Scientist: The target is an IS200/IS605 family transposase from Chloroflexota.

Target sequence: MRRNCMTFWRCYYHLVWATKNRAPLISPQIETVVIHAIKEKSVKLESPIIAINTVSDHIHVAVSIPPKLAVSEWARNVKGYSTHEVNAMFPDLPSPFYWQNGFAVLSFGLKTLGYVSDYVNRQKEHHANQTTEDYLEIIDEPR

Starting minibinder: MTLQELAEDLLENATVIEEYGDYTAYMAVRGGYVFMFLVNENGNLVMMLAVEVEDEEEDPEEIYEENRDEFEDLVEDYLEDEEEEAR

Colleague: Every structure and outcome here is a prediction, with no measured affinity behind it.

Scientist: What do M47Y in the binder's strand 4 and N67D in its helix 2 do?

Colleague: The mutant is far inferior to the starting design by the score. M47 rests against target G102 and F103, while N67 has no stable partner. With both substitutions, the binder cannot be placed reliably. Tyrosine may be too bulky against that stretch of backbone, though its effect is not isolated.

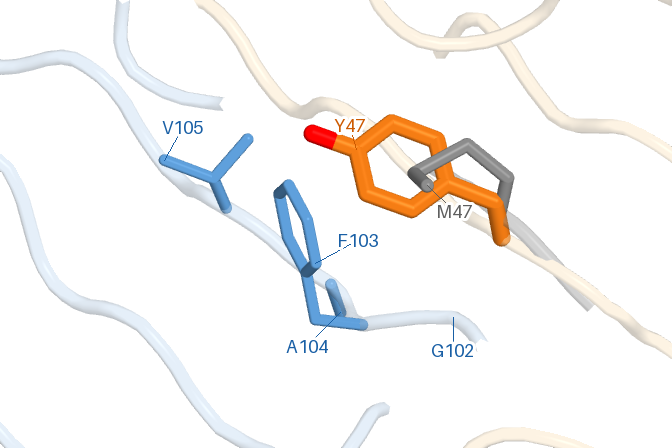
M47Y overlaid on the earlier pose, with the old side chain gray, the new one orange and target G102 to V105 blue. The close-ups each come from a single predicted structure, whose polar contacts are dashed; only those that persist from model to model count as bonds in the text.

Scientist: How about L3R in helix 1 with Y78F in helix 2?

Colleague: That pair is superior by the score and becomes the current lead. Binder position 3 trades target I139 for R22, E137 and I138, despite the like charge on R22. F78 keeps the tyrosine's contacts with target N101 and G102. The binder also shifts, bringing its L6 against target D134 and its D9 and L10 against target Y135. This broader engagement of helix 1 may explain the gain.

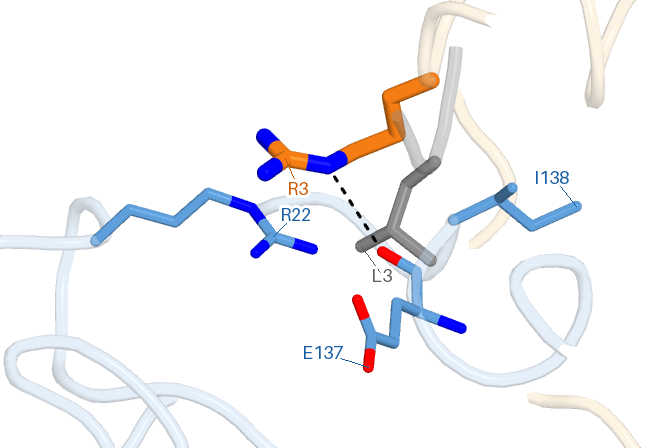
L3R near target R22, E137 and I138, with the old binder overlaid on the new pose.

Scientist: And M48V in strand 4, with N44R and E58D in loops?

Colleague: By the score this is superior, so all three carry forward. V48 preserves the backbone hydrogen bonds to target F103 and V105 and still touches A104, though no longer L136. Valine's preference for strands may help. R44 only grazes the target's tail and D58 has no lasting contact, while binder R3 gains a salt bridge to target E141.

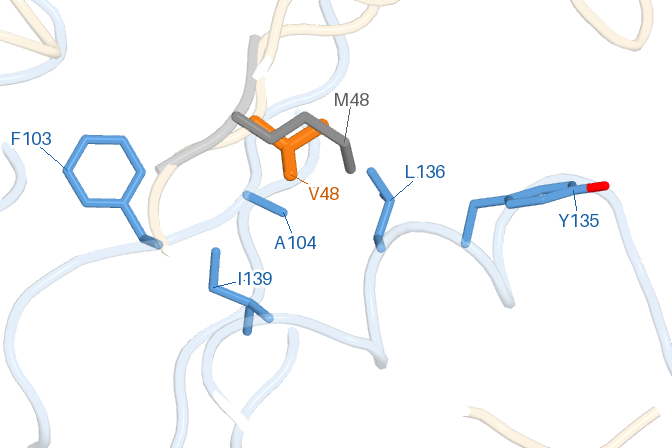
M48V among target F103, A104, L136 and I139.

Scientist: What happens with D73E, V75F and D81L, all in helix 2?

Colleague: The result is inferior to the current lead by the score. Position 73 exchanges a hydrogen bond to target S72 for a salt bridge to target R2, and position 75 stays out of contact. L81 touches target N101 but cannot keep the aspartate's salt bridge to target R76, which may be part of the cost.

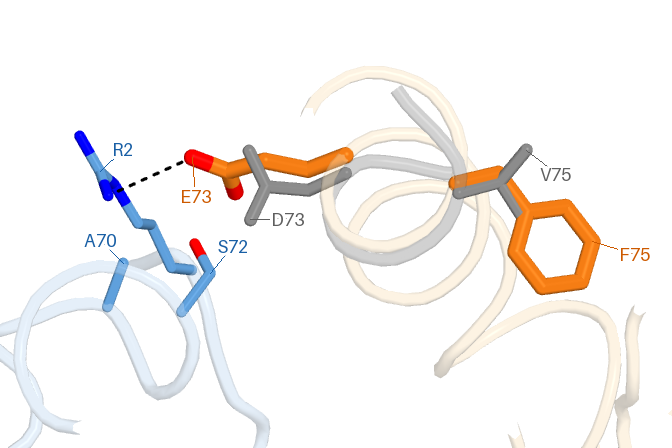
D73E and V75F with target R2, A70 and S72.

Scientist: Suppose we make A50L in strand 4, E54L in the following loop and E85L in helix 2?

Colleague: That mutant is far inferior by the score. A50 forms backbone hydrogen bonds with target V105 and S107; L50 retains only the latter, and the binder shifts. I infer that the larger side chain disturbs the strand pairing. The other leucines give up E54's contact with target K111 and E85's bonds to target K20 and N101.

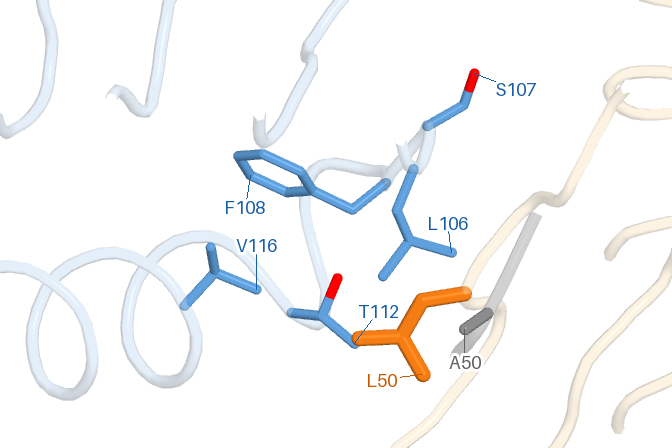
A50L near target L106, S107 and F108, with the old binder overlaid on the new pose.

Scientist: What about L45Q, just before strand 4, and E70S in helix 2?

Colleague: Together they are inferior by the score. Q45 keeps the backbone bond to target D140 and still lies against target I138, although a polar amide probably suits that hydrophobic neighbour less. S70 loses the glutamate's salt bridge to target R3, and binder D77 loses its own to target R76.

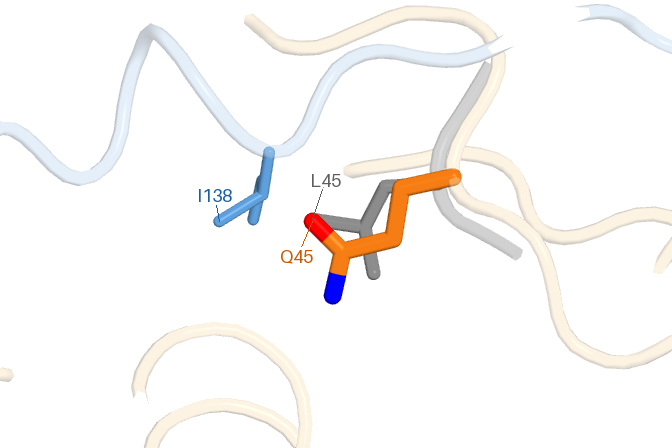
L45Q beside target I138.

Scientist: And the loop substitution E54N with E66Q in helix 2?

Colleague: The score is essentially unchanged, and the current lead stays. N54 merely brushes target K111, where E54 made a hydrogen bond, so that bond looks dispensable. Neither residue at 66 engages the target consistently.

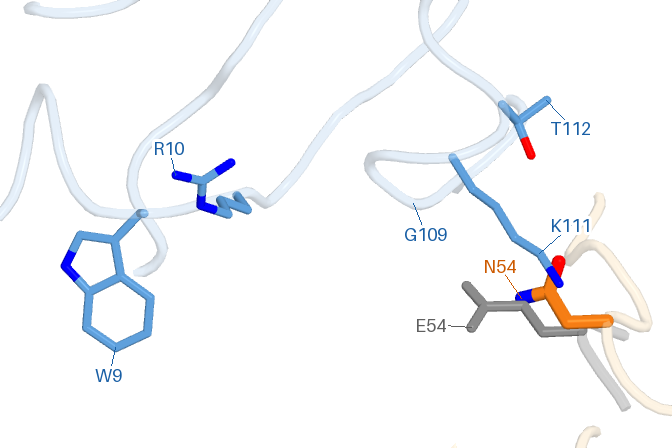
E54N with target G109, K111 and T112.

Scientist: How does A50L fare alongside E54I?

Colleague: It is far inferior by the score. L50 reaches target T112 but again loses the backbone bond to target V105, I54 lets go of target K111, and the binder sits differently. Since weakening the K111 contact is tolerated in the previous mutant, suspicion falls mainly on bulk at position 50.

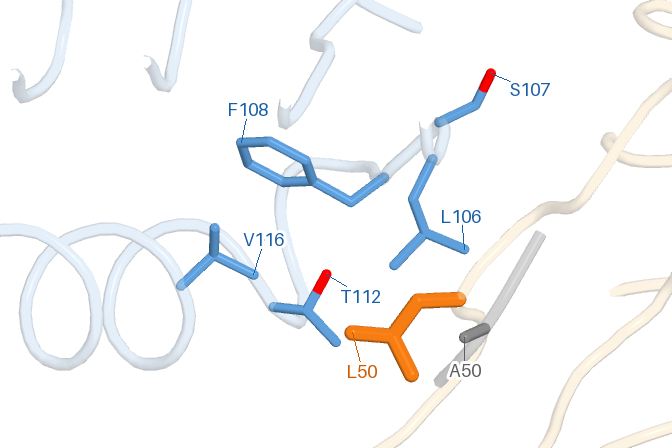
A50L near target L106, S107 and T112, with the old binder superimposed on the new pose.

Scientist: What comes of Y33F in strand 3 plus L45H?

Colleague: They are about level with the current lead by the score and are not kept. F33 meets target L106 as tyrosine does, suggesting the hydroxyl is unnecessary. H45 stays against target I138 but drops the backbone bond to target D140. A new contact between binder V48 and I138 may compensate.

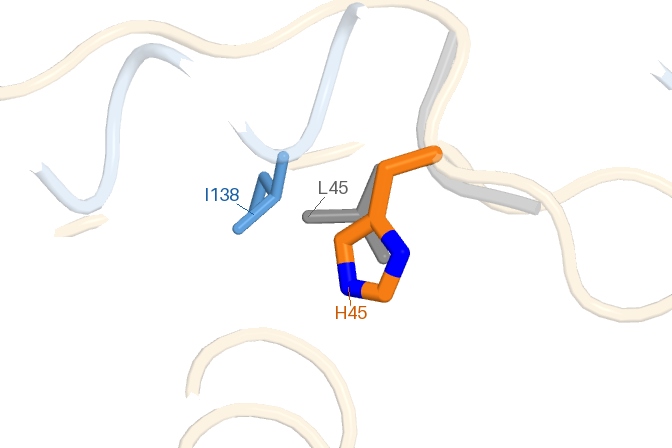
L45H beside target I138.

Scientist: And binder R3Y with L49N in strand 4?

Colleague: By the score, that is inferior. Y3 only skims the target, losing the arginine's salt bridge to E141. The binder shifts, and its L6 and D9 leave target Y135. N49 still touches target V105, but asparagine is less hydrophobic and less suited to a strand, so either substitution could contribute.

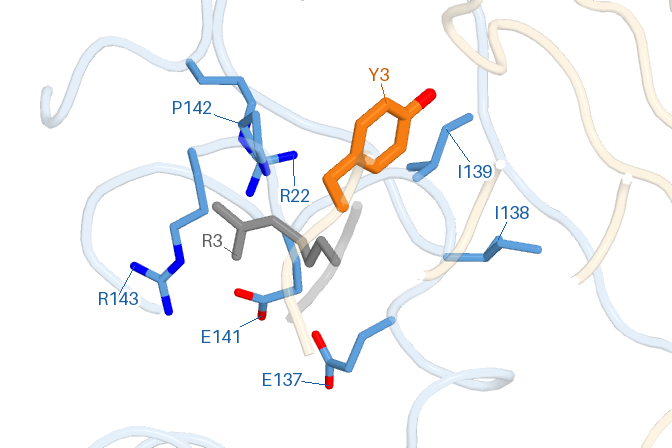
R3Y with target R22, I138, E141 and P142.

Scientist: What about R44L with D73A and E80N in helix 2?

Colleague: This combination is inferior by the score. L44 settles against target D140, but A73 cannot hydrogen-bond to target S72, and N80 loses a faint contact with target R76. Binder R3 also parts from target E141. The lost polar contacts may outweigh the new packing.

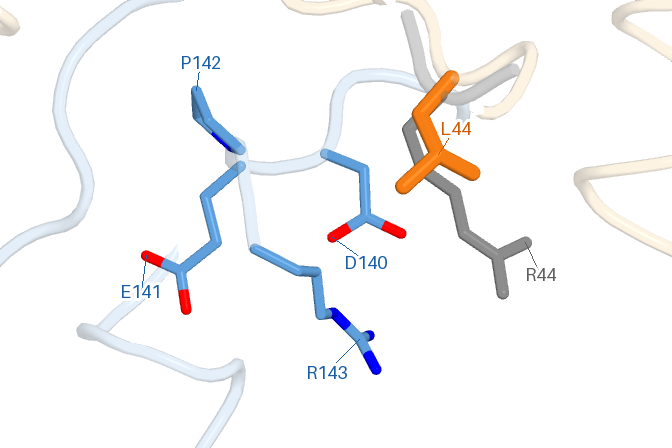
R44L alongside target D140 to R143.

Scientist: How do E54L, E80W and E85D compare?

Colleague: They roughly tie with the current lead by the score, so it stays. L54 gives up target K111, and W80 hardly reaches target R76, much like the glutamate. The shorter D85 keeps the hydrogen bond to target N101 without the salt bridge to K20. Tolerance of E54L here further implicates A50L in the earlier losses.

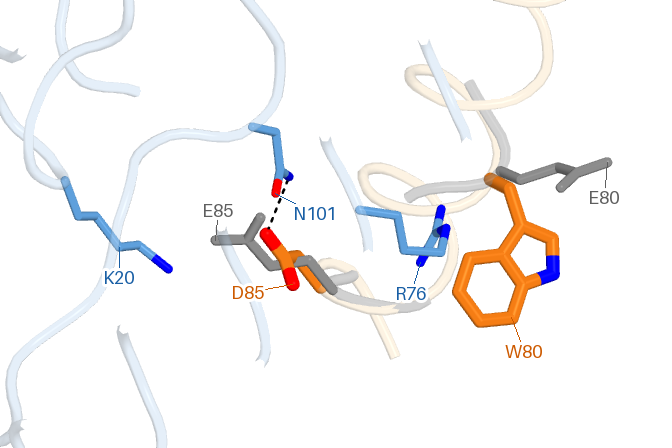
E85D and E80W with target K20, R76 and N101.

Scientist: And R44H with V46Q in strand 4?

Colleague: The mutant is inferior by the score. H44 gains contact with target D140, while Q46, like valine, only grazes the region around target G102 and F103. Binder R3 and D73 lose their bonds to target E141 and S72, but the contacts at the substituted positions offer no clear explanation.

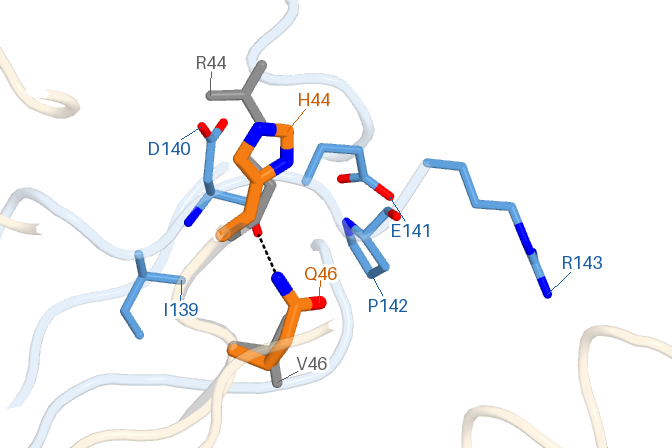
V46Q and R44H near target I139 to R143.

Scientist: What do L49Y in strand 4 and L74V in helix 2 give?

Colleague: A design that is superior by the score, and it becomes the current lead. Y49 still lies on target V105, while V74 keeps target F103 and releases V71 and S72. Elsewhere, binder N40 hydrogen-bonds to the backbone of target P142, V48 reaches target I139, and E52 meets target F108. The larger and smaller side chains may together seat the binder better. Binder R3's salt bridge to target E141 disappears, so it seems inessential.

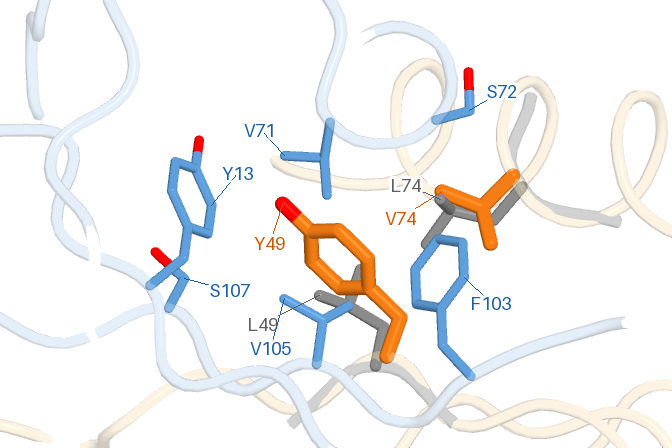
L74V and L49Y with target V71, S72, F103 and V105.

Scientist: What about E52M in strand 4, with E70A and E85H?

Colleague: That is inferior to the new lead by the score. M52 retains the backbone bond to target S107 but loses the glutamate's hydrogen bonds to target G109 and T112. H85 exchanges target K20 and N101 for a backbone hydrogen bond involving R143. Position 70 has no stable contact either way, so the other two are likelier causes.

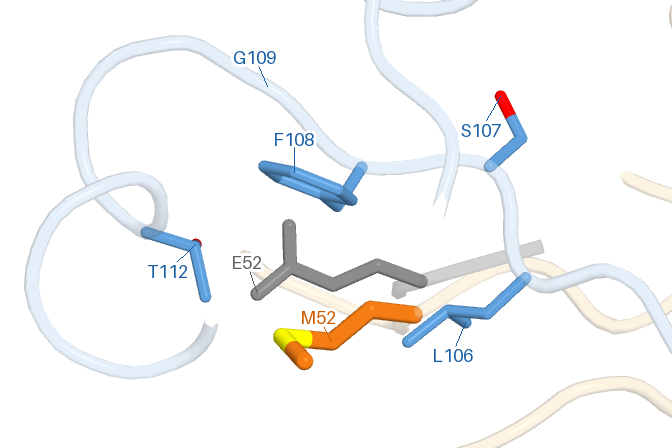
E52M near target L106, S107, G109 and T112.

Scientist: And V51R in strand 4, with V74W and D81H?

Colleague: By the score this is far inferior, and no reliable binding arrangement emerges. In the current lead, V51 skims target L106 and S107, V74 touches target F103, and D81 pairs with target R76. Tryptophan may overfill a space that accepts leucine or valine, but the three effects cannot be separated.

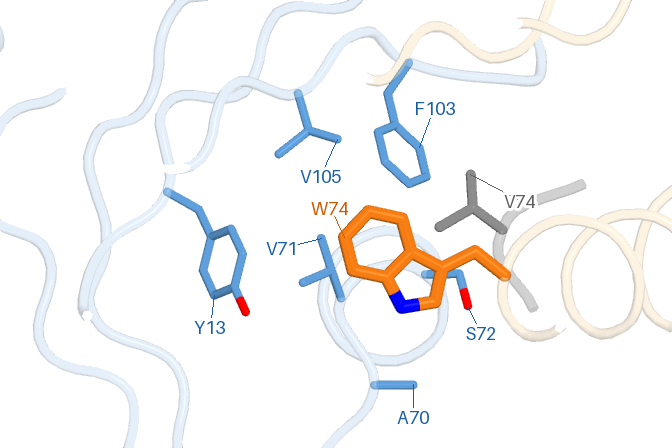
V74W among target Y13, V71, S72 and F103.

Scientist: How about L45N, V46I and V48A, around the start of strand 4?

Colleague: They prove far inferior by the score. Positions 45 and 48 keep their backbone bonds, yet N45 loses target I138, I46 loses target P142, and A48 loses target I139. Backbone pairing apparently needs the support of hydrophobic packing against the target's tail.

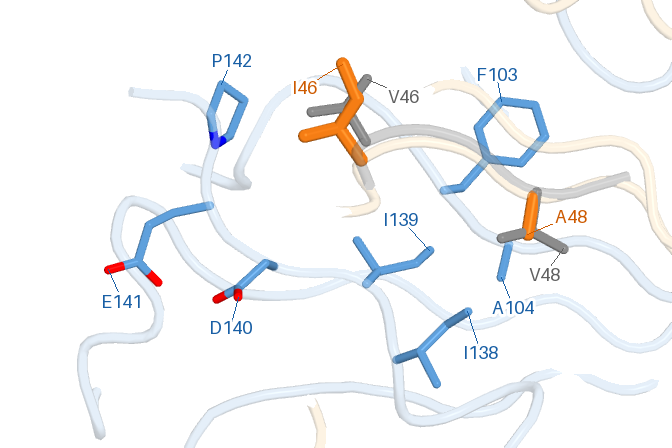
V48A and V46I with target A104, I138, I139 and P142.

Scientist: What follows from L10D in helix 1 and R44M?

Colleague: The pair is far inferior by the score. D10 abandons the leucine's contact with target Y135, plausibly because a carboxylate is a poor match for an aromatic face. M44 loses the salt bridge that R44 makes with target D140 in the current lead. The binder shifts, and its L6 also leaves Y135.

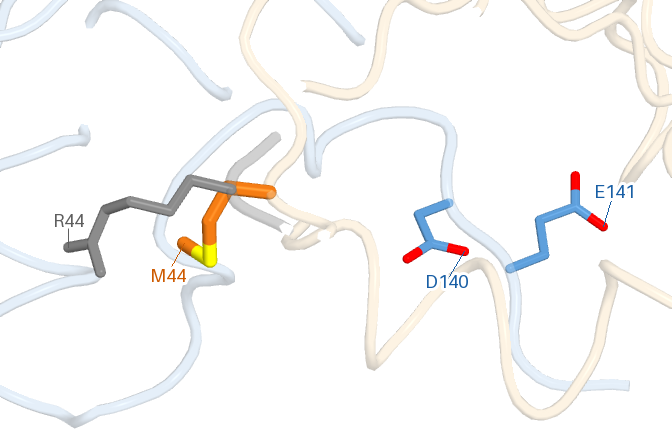
R44M near target D140 and E141.

Scientist: And L6K in helix 1 with D77V in helix 2?

Colleague: The score is about the same, and neither is kept. K6 preserves the leucine's packing with target Y135 and I138 and adds a hydrogen bond to the backbone of target D134. V77 still touches target S72 but loses the salt bridge to R76. Binder E80 picks that up, perhaps offsetting the loss.

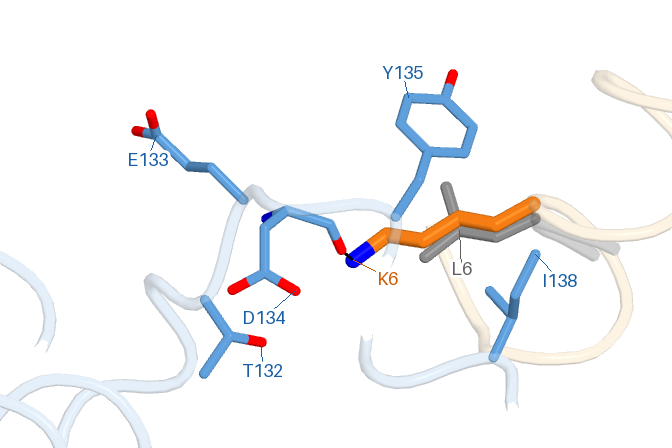
L6K with target D134, Y135 and I138.

Scientist: Which design is best overall?

Colleague: The one carrying L3R, N44R, M48V, L49Y, E58D, L74V and Y78F. It is far superior to the start by the score, with a confidently predicted interface.

Final sequence: MTRQELAEDLLENATVIEEYGDYTAYMAVRGGYVFMFLVNENGRLVMVYAVEVEDEEDDPEEIYEENRDEFEDVVEDFLEDEEEEAR

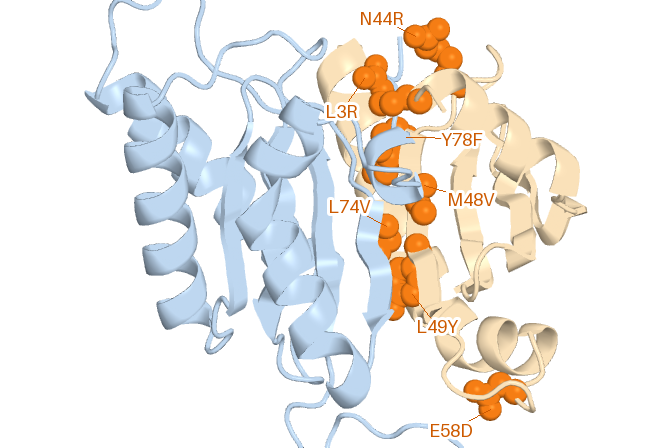
The final complex, with the target pale blue, the binder pale orange and side chains that differ from the start as orange spheres.

Scientist: So what does this target want from a binder?

Colleague: The predictions favor a strand whose positions 48, 50 and 52 pair with the backbone of target F103, V105 and S107. That strand does best with methionine at 47, valine at 46 and 48, a small alanine at 50 and a hydrogen-bonding glutamate at 52, and with Y49 accompanied by a compact V74 in helix 2.

On one flank, they favor binder L10 and a long side chain at 6 against target Y135, binder R3 and L45 against target I138, and binder R44 beside target D140. On the other, they favor acidic residues along helix 2, at 73, 77, 81 and 85, facing target S72, R76, N101 and K20, although some of those bonds can be spared.

Above all, they argue against bulk at binder position 50. With less certainty, because the substitutions come in groups, they also discourage large aromatics at 47 or 74, a charge at 10, and stripping hydrophobic contact from 45 through 49.